# Reshaping a minibinder against a phosphopantetheine-binding protein

The surface this binder covers is mostly helical, with short stretches of loop at its edges. It belongs to a phosphopantetheine-binding protein from Eubacteriales, and it mixes methionine, isoleucine and phenylalanine side chains with polar and acidic ones. All the structures here are predicted, and every verdict on binding is computed from them rather than measured.

Target sequence: MSETEKRVKDIWSEVFHTSDIALTDNFFEIGGDSIKGMQIITKLNQQLSFIEVTDFFEYQTIADIAAKIDQDYSWRE

Starting binder, 79 residues: SPPLTKREILFRFAEVASDLPEEEQERIARVLRRHGLGPEALIAPDFLRRVEEAMERDGVPITPAQRELFRQYREAEAQ

The predicted pose of the binder on its target:
Amino acid sequence: MSETEKRVKDIWSEVFHTSDIALTDNFFEIGGDSIKGMQIITKLNQQLSFIEVTDFFEYQTIADIAAKIDQDYSWRE
Amino acid sequence: SPPLTKREILFRFAEVASDLPEEEQERIARVLRRHGLGPEALIAPDFLRRVEEAMERDGVPITPAQRELFRQYREAEAQ
């Protein structure tokens, strides 16, 4: 589990009030709602990386969000 | 200070919602789901206006903090 994945998981665990979340669990399938969605996006923007609302709907798991964040911070050429 | 954008108002609404008791958050989430405002609707440019309408239709109390954010959102839409 990458450092970014650990940080994203901490945010989801805070919002869902449980750490029993797999990195591949889909937000919409584990009981996510629009309140939790807004909270996750807000916490990600405040604590980690700028995420658009539209990005959240393309990257619906902890693993996918973390990969998107890592790609955005990449300086690879 | 400059007026908030719709995006900033949306994030502020999430912060205000986090301060509500969990039972009230679940109540609002159920109302929003009933009106087709589940998480898939967050990308809609009029999301919070629809949230305001849904809460009013179902008689969910709107707090002063929420009311101010809804007002600002309507002003941001009118630009």

In the starting model, the binder's first helix lies along target M38, Q39, I41 and T42. Its second helix meets target D33 and I35, and the following loop reaches toward target F27, F28 and F57. Each round makes substitutions in the best design so far, called the parent.

## Round 1: R7M

With R7M, predicted binding comes out stronger than for the parent. The arginine, in the binder's first helix, rests on target F50, hydrogen-bonds to the I51 backbone and forms a salt bridge with E52. Methionine gives these up for a nonpolar contact with target V53, while binder F11 gains contact with target N45. The adjusted packing may make up for the lost polar bonds. R7M is carried forward.

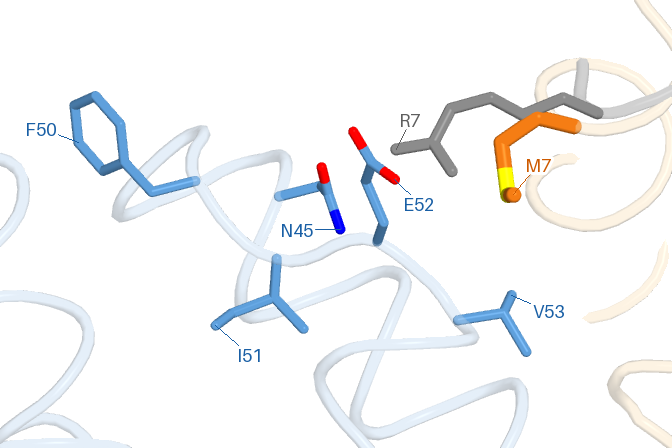
R7M near target N45, F50, I51, E52 and V53, with the old side chain gray, the new one orange and target residues blue. Throughout, dashed lines are the polar contacts of just the one model drawn; the text follows the consensus of the predictions, so the two can differ.

## Round 2: F13R and E15H

Together, F13R and E15H sharply decrease the binder's predicted affinity. In the parent's first helix, F13 lies against target M38 and E15 hydrogen-bonds to target Q46. The variant cannot be placed reliably on the target. A charged arginine plausibly suits methionine poorly, but either substitution could be responsible.

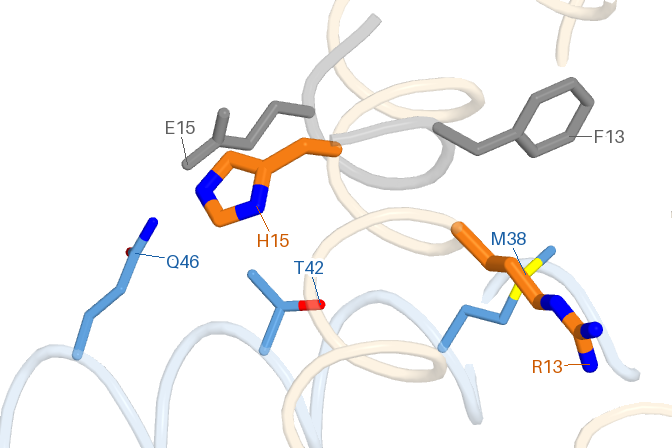
F13R and E15H laid onto the parent's pose, with target M38, T42 and Q46.

## Round 3: L37Y and F47W

L37Y with F47W is expected to lower affinity greatly. Binder L37, in the loop, hydrogen-bonds through its backbone to target S34, and F47, in the third helix, sits against target S34 and M38. No dependable complex emerges, perhaps because the larger rings crowd this patch.

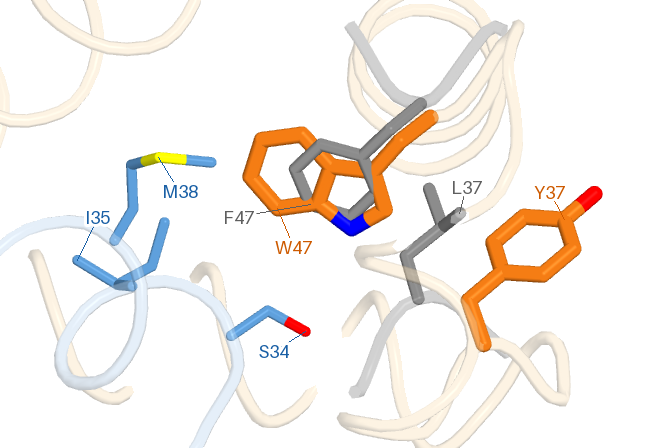
L37Y and F47W near target S34, I35 and M38.

## Round 4: V16A and A76L

With V16A and A76L, modelled binding is stronger than for the parent. Neither position, in the binder's first and fourth helices respectively, touches the target consistently before or after, so contacts do not explain the gain. Both substitutions join the parent.

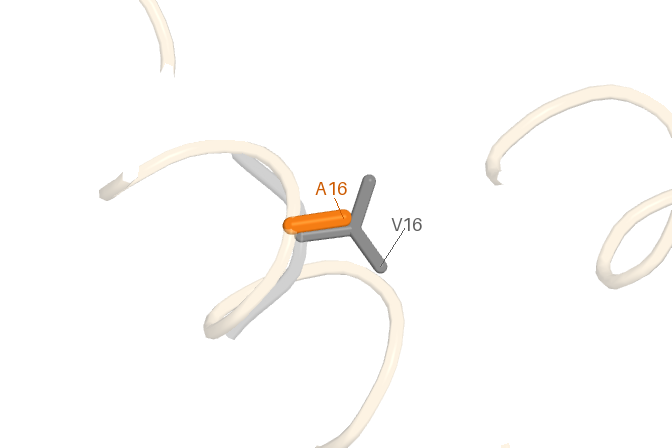
V16A, with no target residue close enough to draw.

## Round 5: E15H and E22K

The E15H and E22K pair cuts predicted affinity steeply. Histidine only grazes target Q46, where glutamate made a hydrogen bond, and binder R33 loses its bond to the target G32 backbone. In the second helix, K22 touches target H17 just as E22 did. The lost hydrogen bonds are a plausible cause.

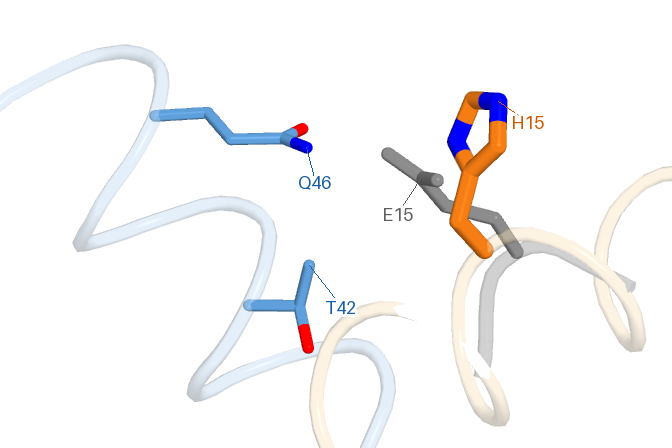
E15H beside target T42 and Q46.

## Round 6: E22G and A29K

E22G with A29K is expected to weaken binding severely. These second-helix positions touch target H17 and D33 respectively in the parent, and the variant finds no convincing placement. Glycine may loosen the helix, and lysine needs much more room than alanine.

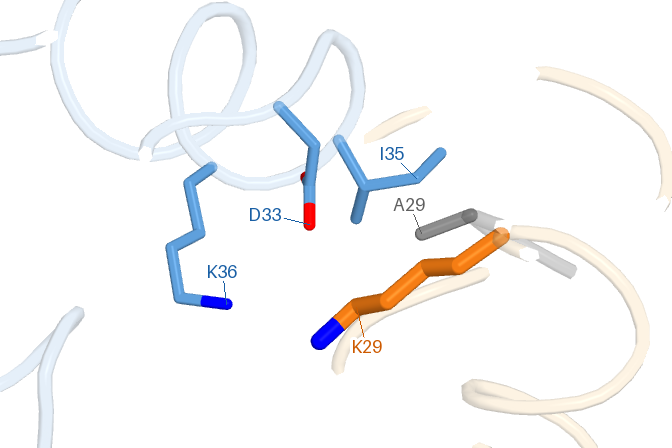
A29K near target D33, I35 and K36.

## Round 7: F11Y and A29K

With F11Y and A29K, predicted binding is far weaker than for the parent. Binder F11 lies across target I41, T42 and N45. Tyrosine keeps I41 and hydrogen-bonds to N45 and the I51 backbone, but leaves T42. Binder K29 forms a salt bridge with target D33, yet also approaches the like-charged target K36.

Meanwhile, binder Q25 and R33 lose their hydrogen bonds to the target. New polar bonds apparently do not compensate for the disturbance around them.

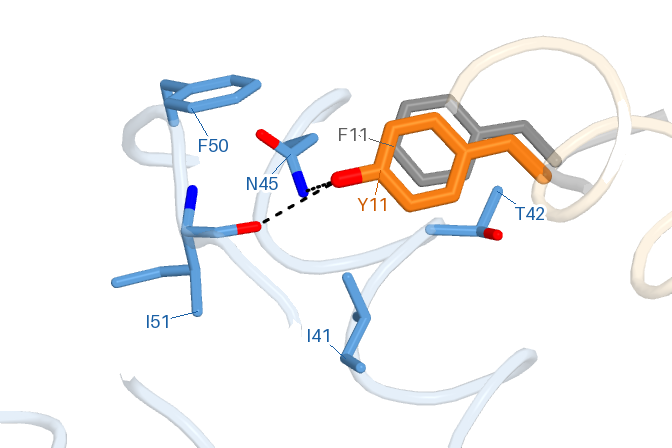
F11Y among target I41, T42, N45, F50 and I51.

## Round 8: P39F and L42I

In the binder's loop, P39F and L42I greatly reduce computed affinity. Phenylalanine reaches target G37, I41, V53, F56 and F57, among others, but abandons proline's contacts with F27 and D33. Isoleucine loses leucine's hold on target G37 and F57. Binder F11 also slips off target T42 and N45, and F13 off M38, suggesting that the broader loop contact displaces the first helix.

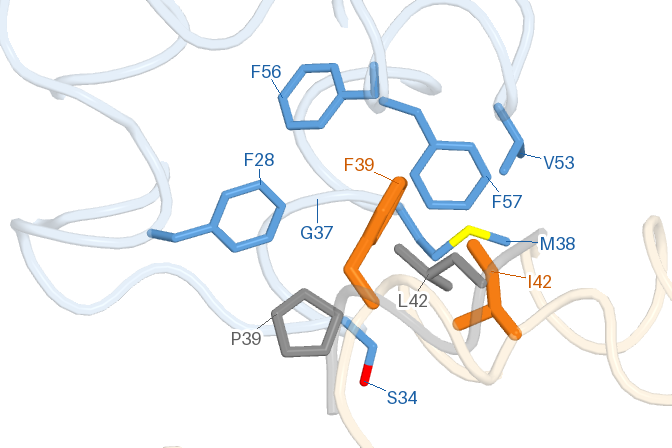
P39F and L42I with target F28, S34, G37, M38, V53, F56 and F57.

## Round 9: E22H and Q25Y

E22H with Q25Y is expected to lower affinity. Binder position 22 loses steady contact with target H17. At position 25, also in the second helix, tyrosine trades glutamine's hydrogen bond to target Q39 for bonds to D33 and K36 and packing against I35. Binder F11, F13 and A14 each lose a target contact, which may outweigh those gains.

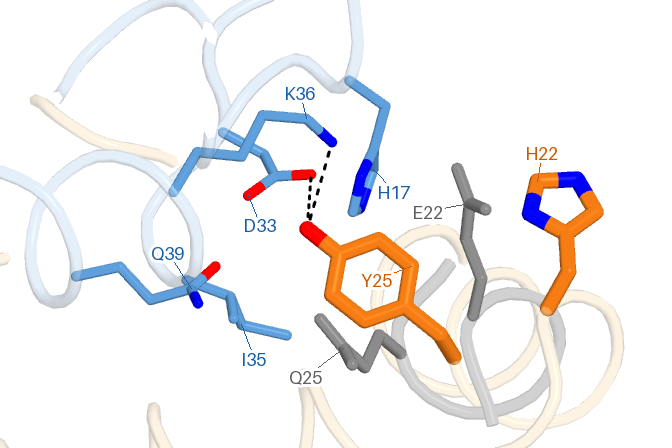
E22H and Q25Y near target H17, D33, I35, K36 and Q39.

## Round 10: E15P and A29L

With E15P and A29L, binding is predicted to fall far below the parent's, and the model offers no trustworthy arrangement. Proline cannot reproduce the hydrogen bond to target Q46 and tends to break helices. Leucine puts a greasy side chain where alanine met the acidic target D33. Either could hurt.

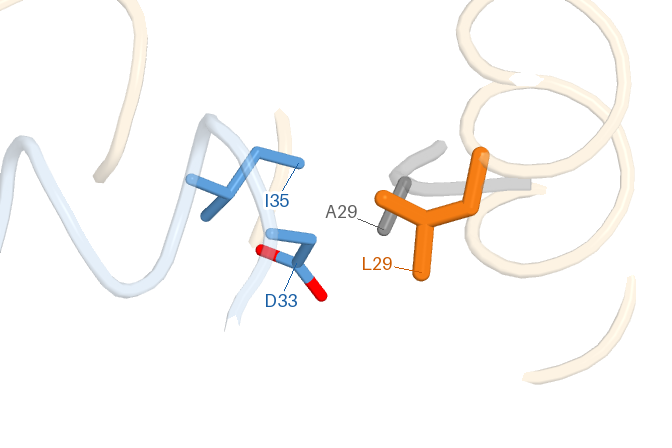
A29L beside target D33 and I35.

## Round 11: S18R and P39G

Combining S18R and P39G causes a large drop in predicted affinity. The small binder S18 hydrogen-bonds to target Q39, while P39 nestles against target F27, F28 and D33. The variant's placement is uncertain. Arginine may be too long, and glycine removes both the proline ring and its stiffening of the loop.

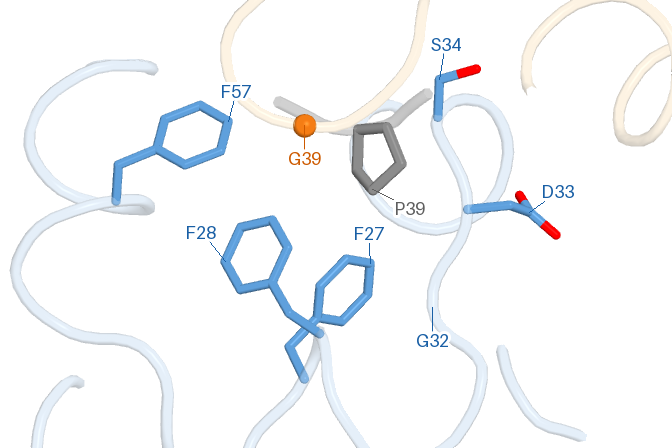
P39G laid onto the parent's pose, with target F27, F28, G32, D33, S34 and F57.

## Round 12: F11I and G38Y

F11I with G38Y is expected to reduce affinity substantially. Isoleucine keeps target T42 but loses I41 and N45, suggesting that it cannot replace the ring's broad face. In the loop, G38 only brushed target S34, whereas Y38 makes a backbone hydrogen bond to it. However, binder L42 loses contact with that serine, and R33 loses its bond to target G32.

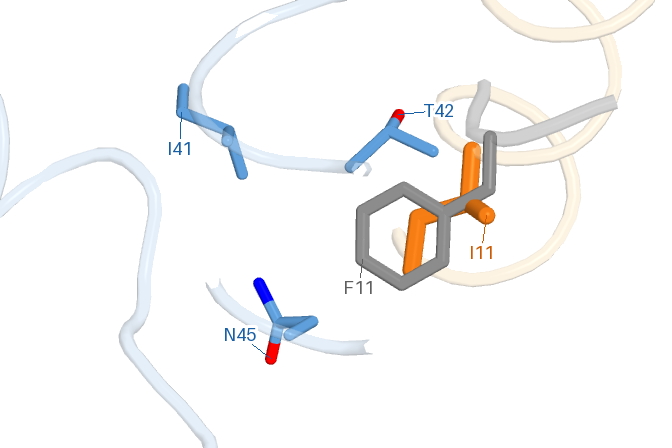
F11I near target I41, T42 and N45.

## Round 13: A14V and L37A

With A14V and L37A, computed binding is much weaker than for the parent, with no reliable pose. Binder A14 sits against target M38 and Q39, where a branched valine may not fit. L37 bonds to target S34 through its backbone, so trimming its side chain might act indirectly, by unsettling the loop.

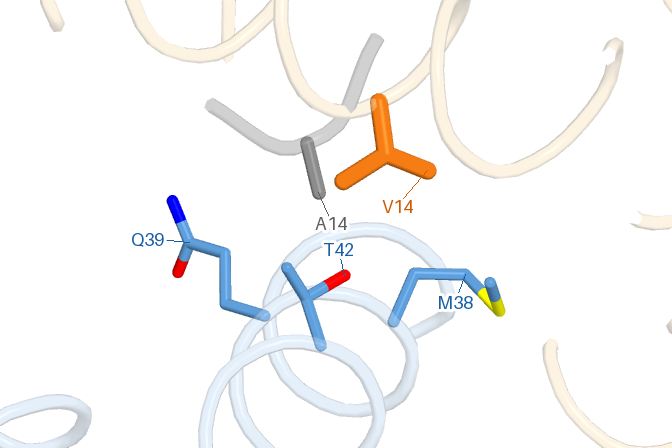
A14V beside target M38, Q39 and T42.

## Round 14: A14Y and A17Y

The A14Y and A17Y substitutions strongly decrease predicted affinity. In the parent's first helix, A14 rests on target M38 and Q39, and A17 skims I35 and Q39. The model cannot seat the variant with confidence, as might happen if the rings hold the helix away from the target.

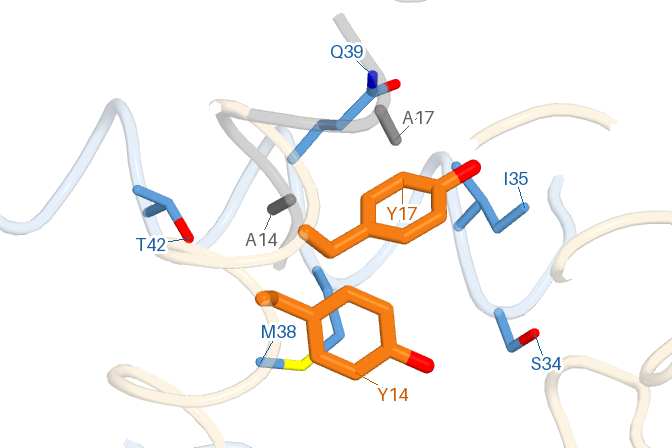
A14Y and A17Y with target S34, I35, M38, Q39 and T42.

## Round 15: M7E and E40S

M7E with E40S is expected to lower affinity markedly. Binder M7, by now only just touching target V53, becomes a glutamate that hydrogen-bonds to its backbone. In the loop, S40 settles against target F57, which E40 merely grazed, but binder R33 loses its bond to target G32. An acid near target E52 could be unfavorable, though the contacts give no clear explanation.

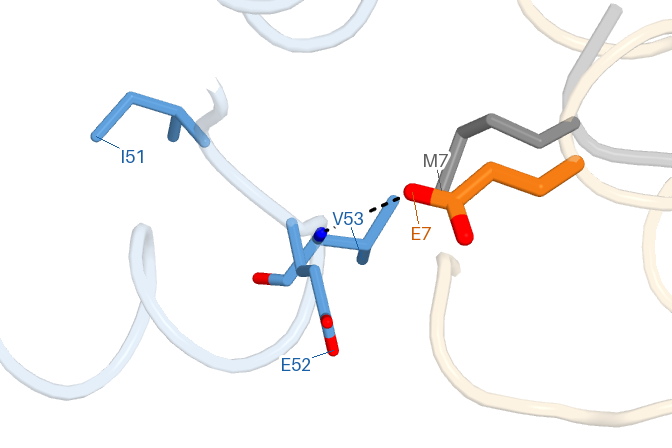
M7E near target I51, E52 and V53.

## Round 16: M7R and Y73N

With M7R and Y73N, predicted binding comes out stronger than for the parent. In place of methionine's faint touch on target V53, arginine recovers its contacts with F50, I51 and E52 and adds a hydrogen bond to N45. Binder position 73, in the fourth helix, has no steady target contact either way.

Since removing this arginine helped in round 1, its value may depend on the rest of the binder, or Y73N may supply the gain. Both substitutions are carried forward.

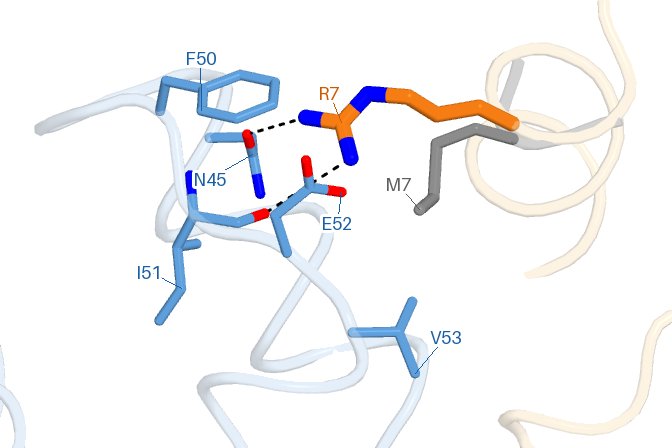
M7R among target N45, F50, I51, E52 and V53.

## Round 17: R7V and A29Q

Introducing R7V and A29Q decreases modelled affinity by a wide margin. The short valine keeps none of arginine's target contacts. Binder Q29 touches target I35 as well as D33, but binder A14 and S18 lose target Q39, and E22 loses H17. Lost reach at position 7 and added bulk at 29 may both contribute.

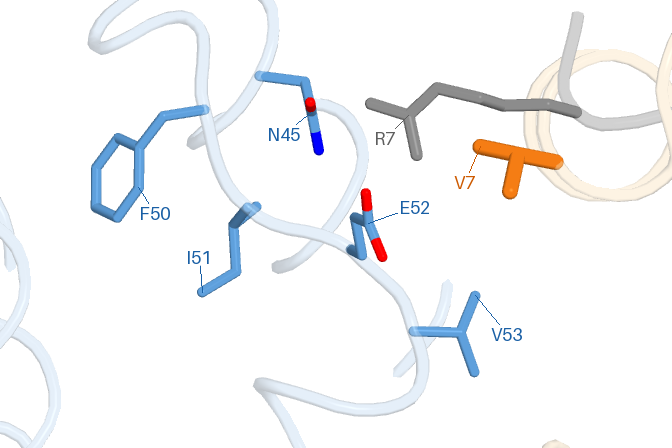
R7V near target N45, F50, I51, E52 and V53.

## Round 18: A14K and G38Y

A14K with G38Y is expected to weaken binding drastically, and no credible complex is predicted. Lysine brings length and charge to alanine's spot against target M38 and Q39, while tyrosine replaces the flexible loop glycine beside target S34. Crowding is plausible at either site.

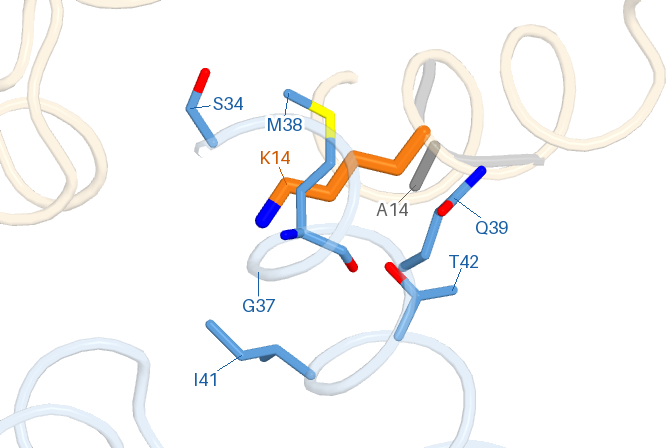
A14K laid onto the parent's pose, with target S34, G37, M38, Q39, I41 and T42.

## Round 19: F11T and E15Q

With F11T and E15Q, predicted binding is far weaker than for the parent. Both new side chains only brush target T42 and Q46, so the ring's packing and glutamate's hydrogen bond are gone. Binder R7 also loses its bond to target N45. A new hydrogen bond from binder E22 to target H17 apparently does not make up for this.

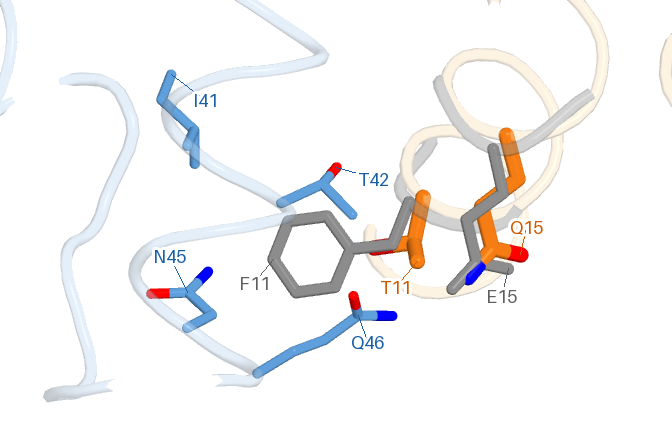
F11T and E15Q near target I41, T42, N45 and Q46.

## The final design

The best design comes from round 16, and its confidently modelled interface is predicted to bind far better than the start. With position 7 back to arginine, it differs only by V16A, Y73N and A76L. None of these touches the target steadily, so they may act through the binder's own fold.

Final sequence: SPPLTKREILFRFAEAASDLPEEEQERIARVLRRHGLGPEALIAPDFLRRVEEAMERDGVPITPAQRELFRQNRELEAQ

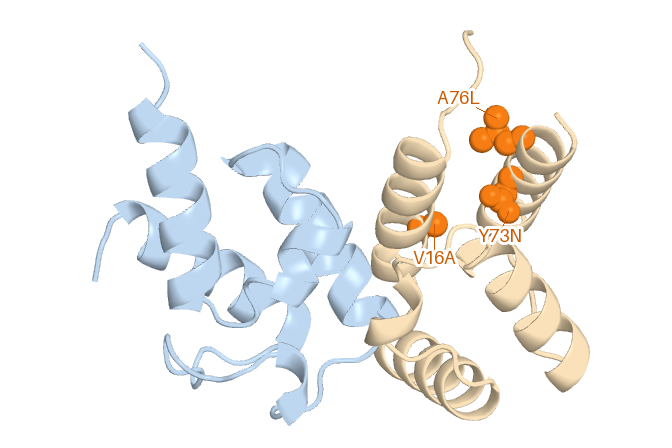
The final complex, with the target pale blue, the binder pale orange and side chains that differ from the start as orange spheres.

## What this target wants from a binder

The predictions favor a nonpolar core around target M38, supplied by binder L10, F13, A14 and F47, with F11 spread across target I41, T42 and N45. In the loop, they favor P39 against target F27 and F28, and aliphatic L42 and I43 against F57. Around this core, binder E15 hydrogen-bonds to target Q46, S18 and Q25 to Q39, and the L37 backbone to S34. Binder position 7 accepts a long side chain, either methionine or an arginine that reaches target E52.

The models argue against enlarging binder A14 or A29, replacing F11, E15 or P39, and adding aromatic bulk to the loop. Those substitutions all came in pairs, so individual blame remains uncertain. Overall, the predictions favor preserving the existing fit over adding contacts that disturb it, and looking for gains away from the interface.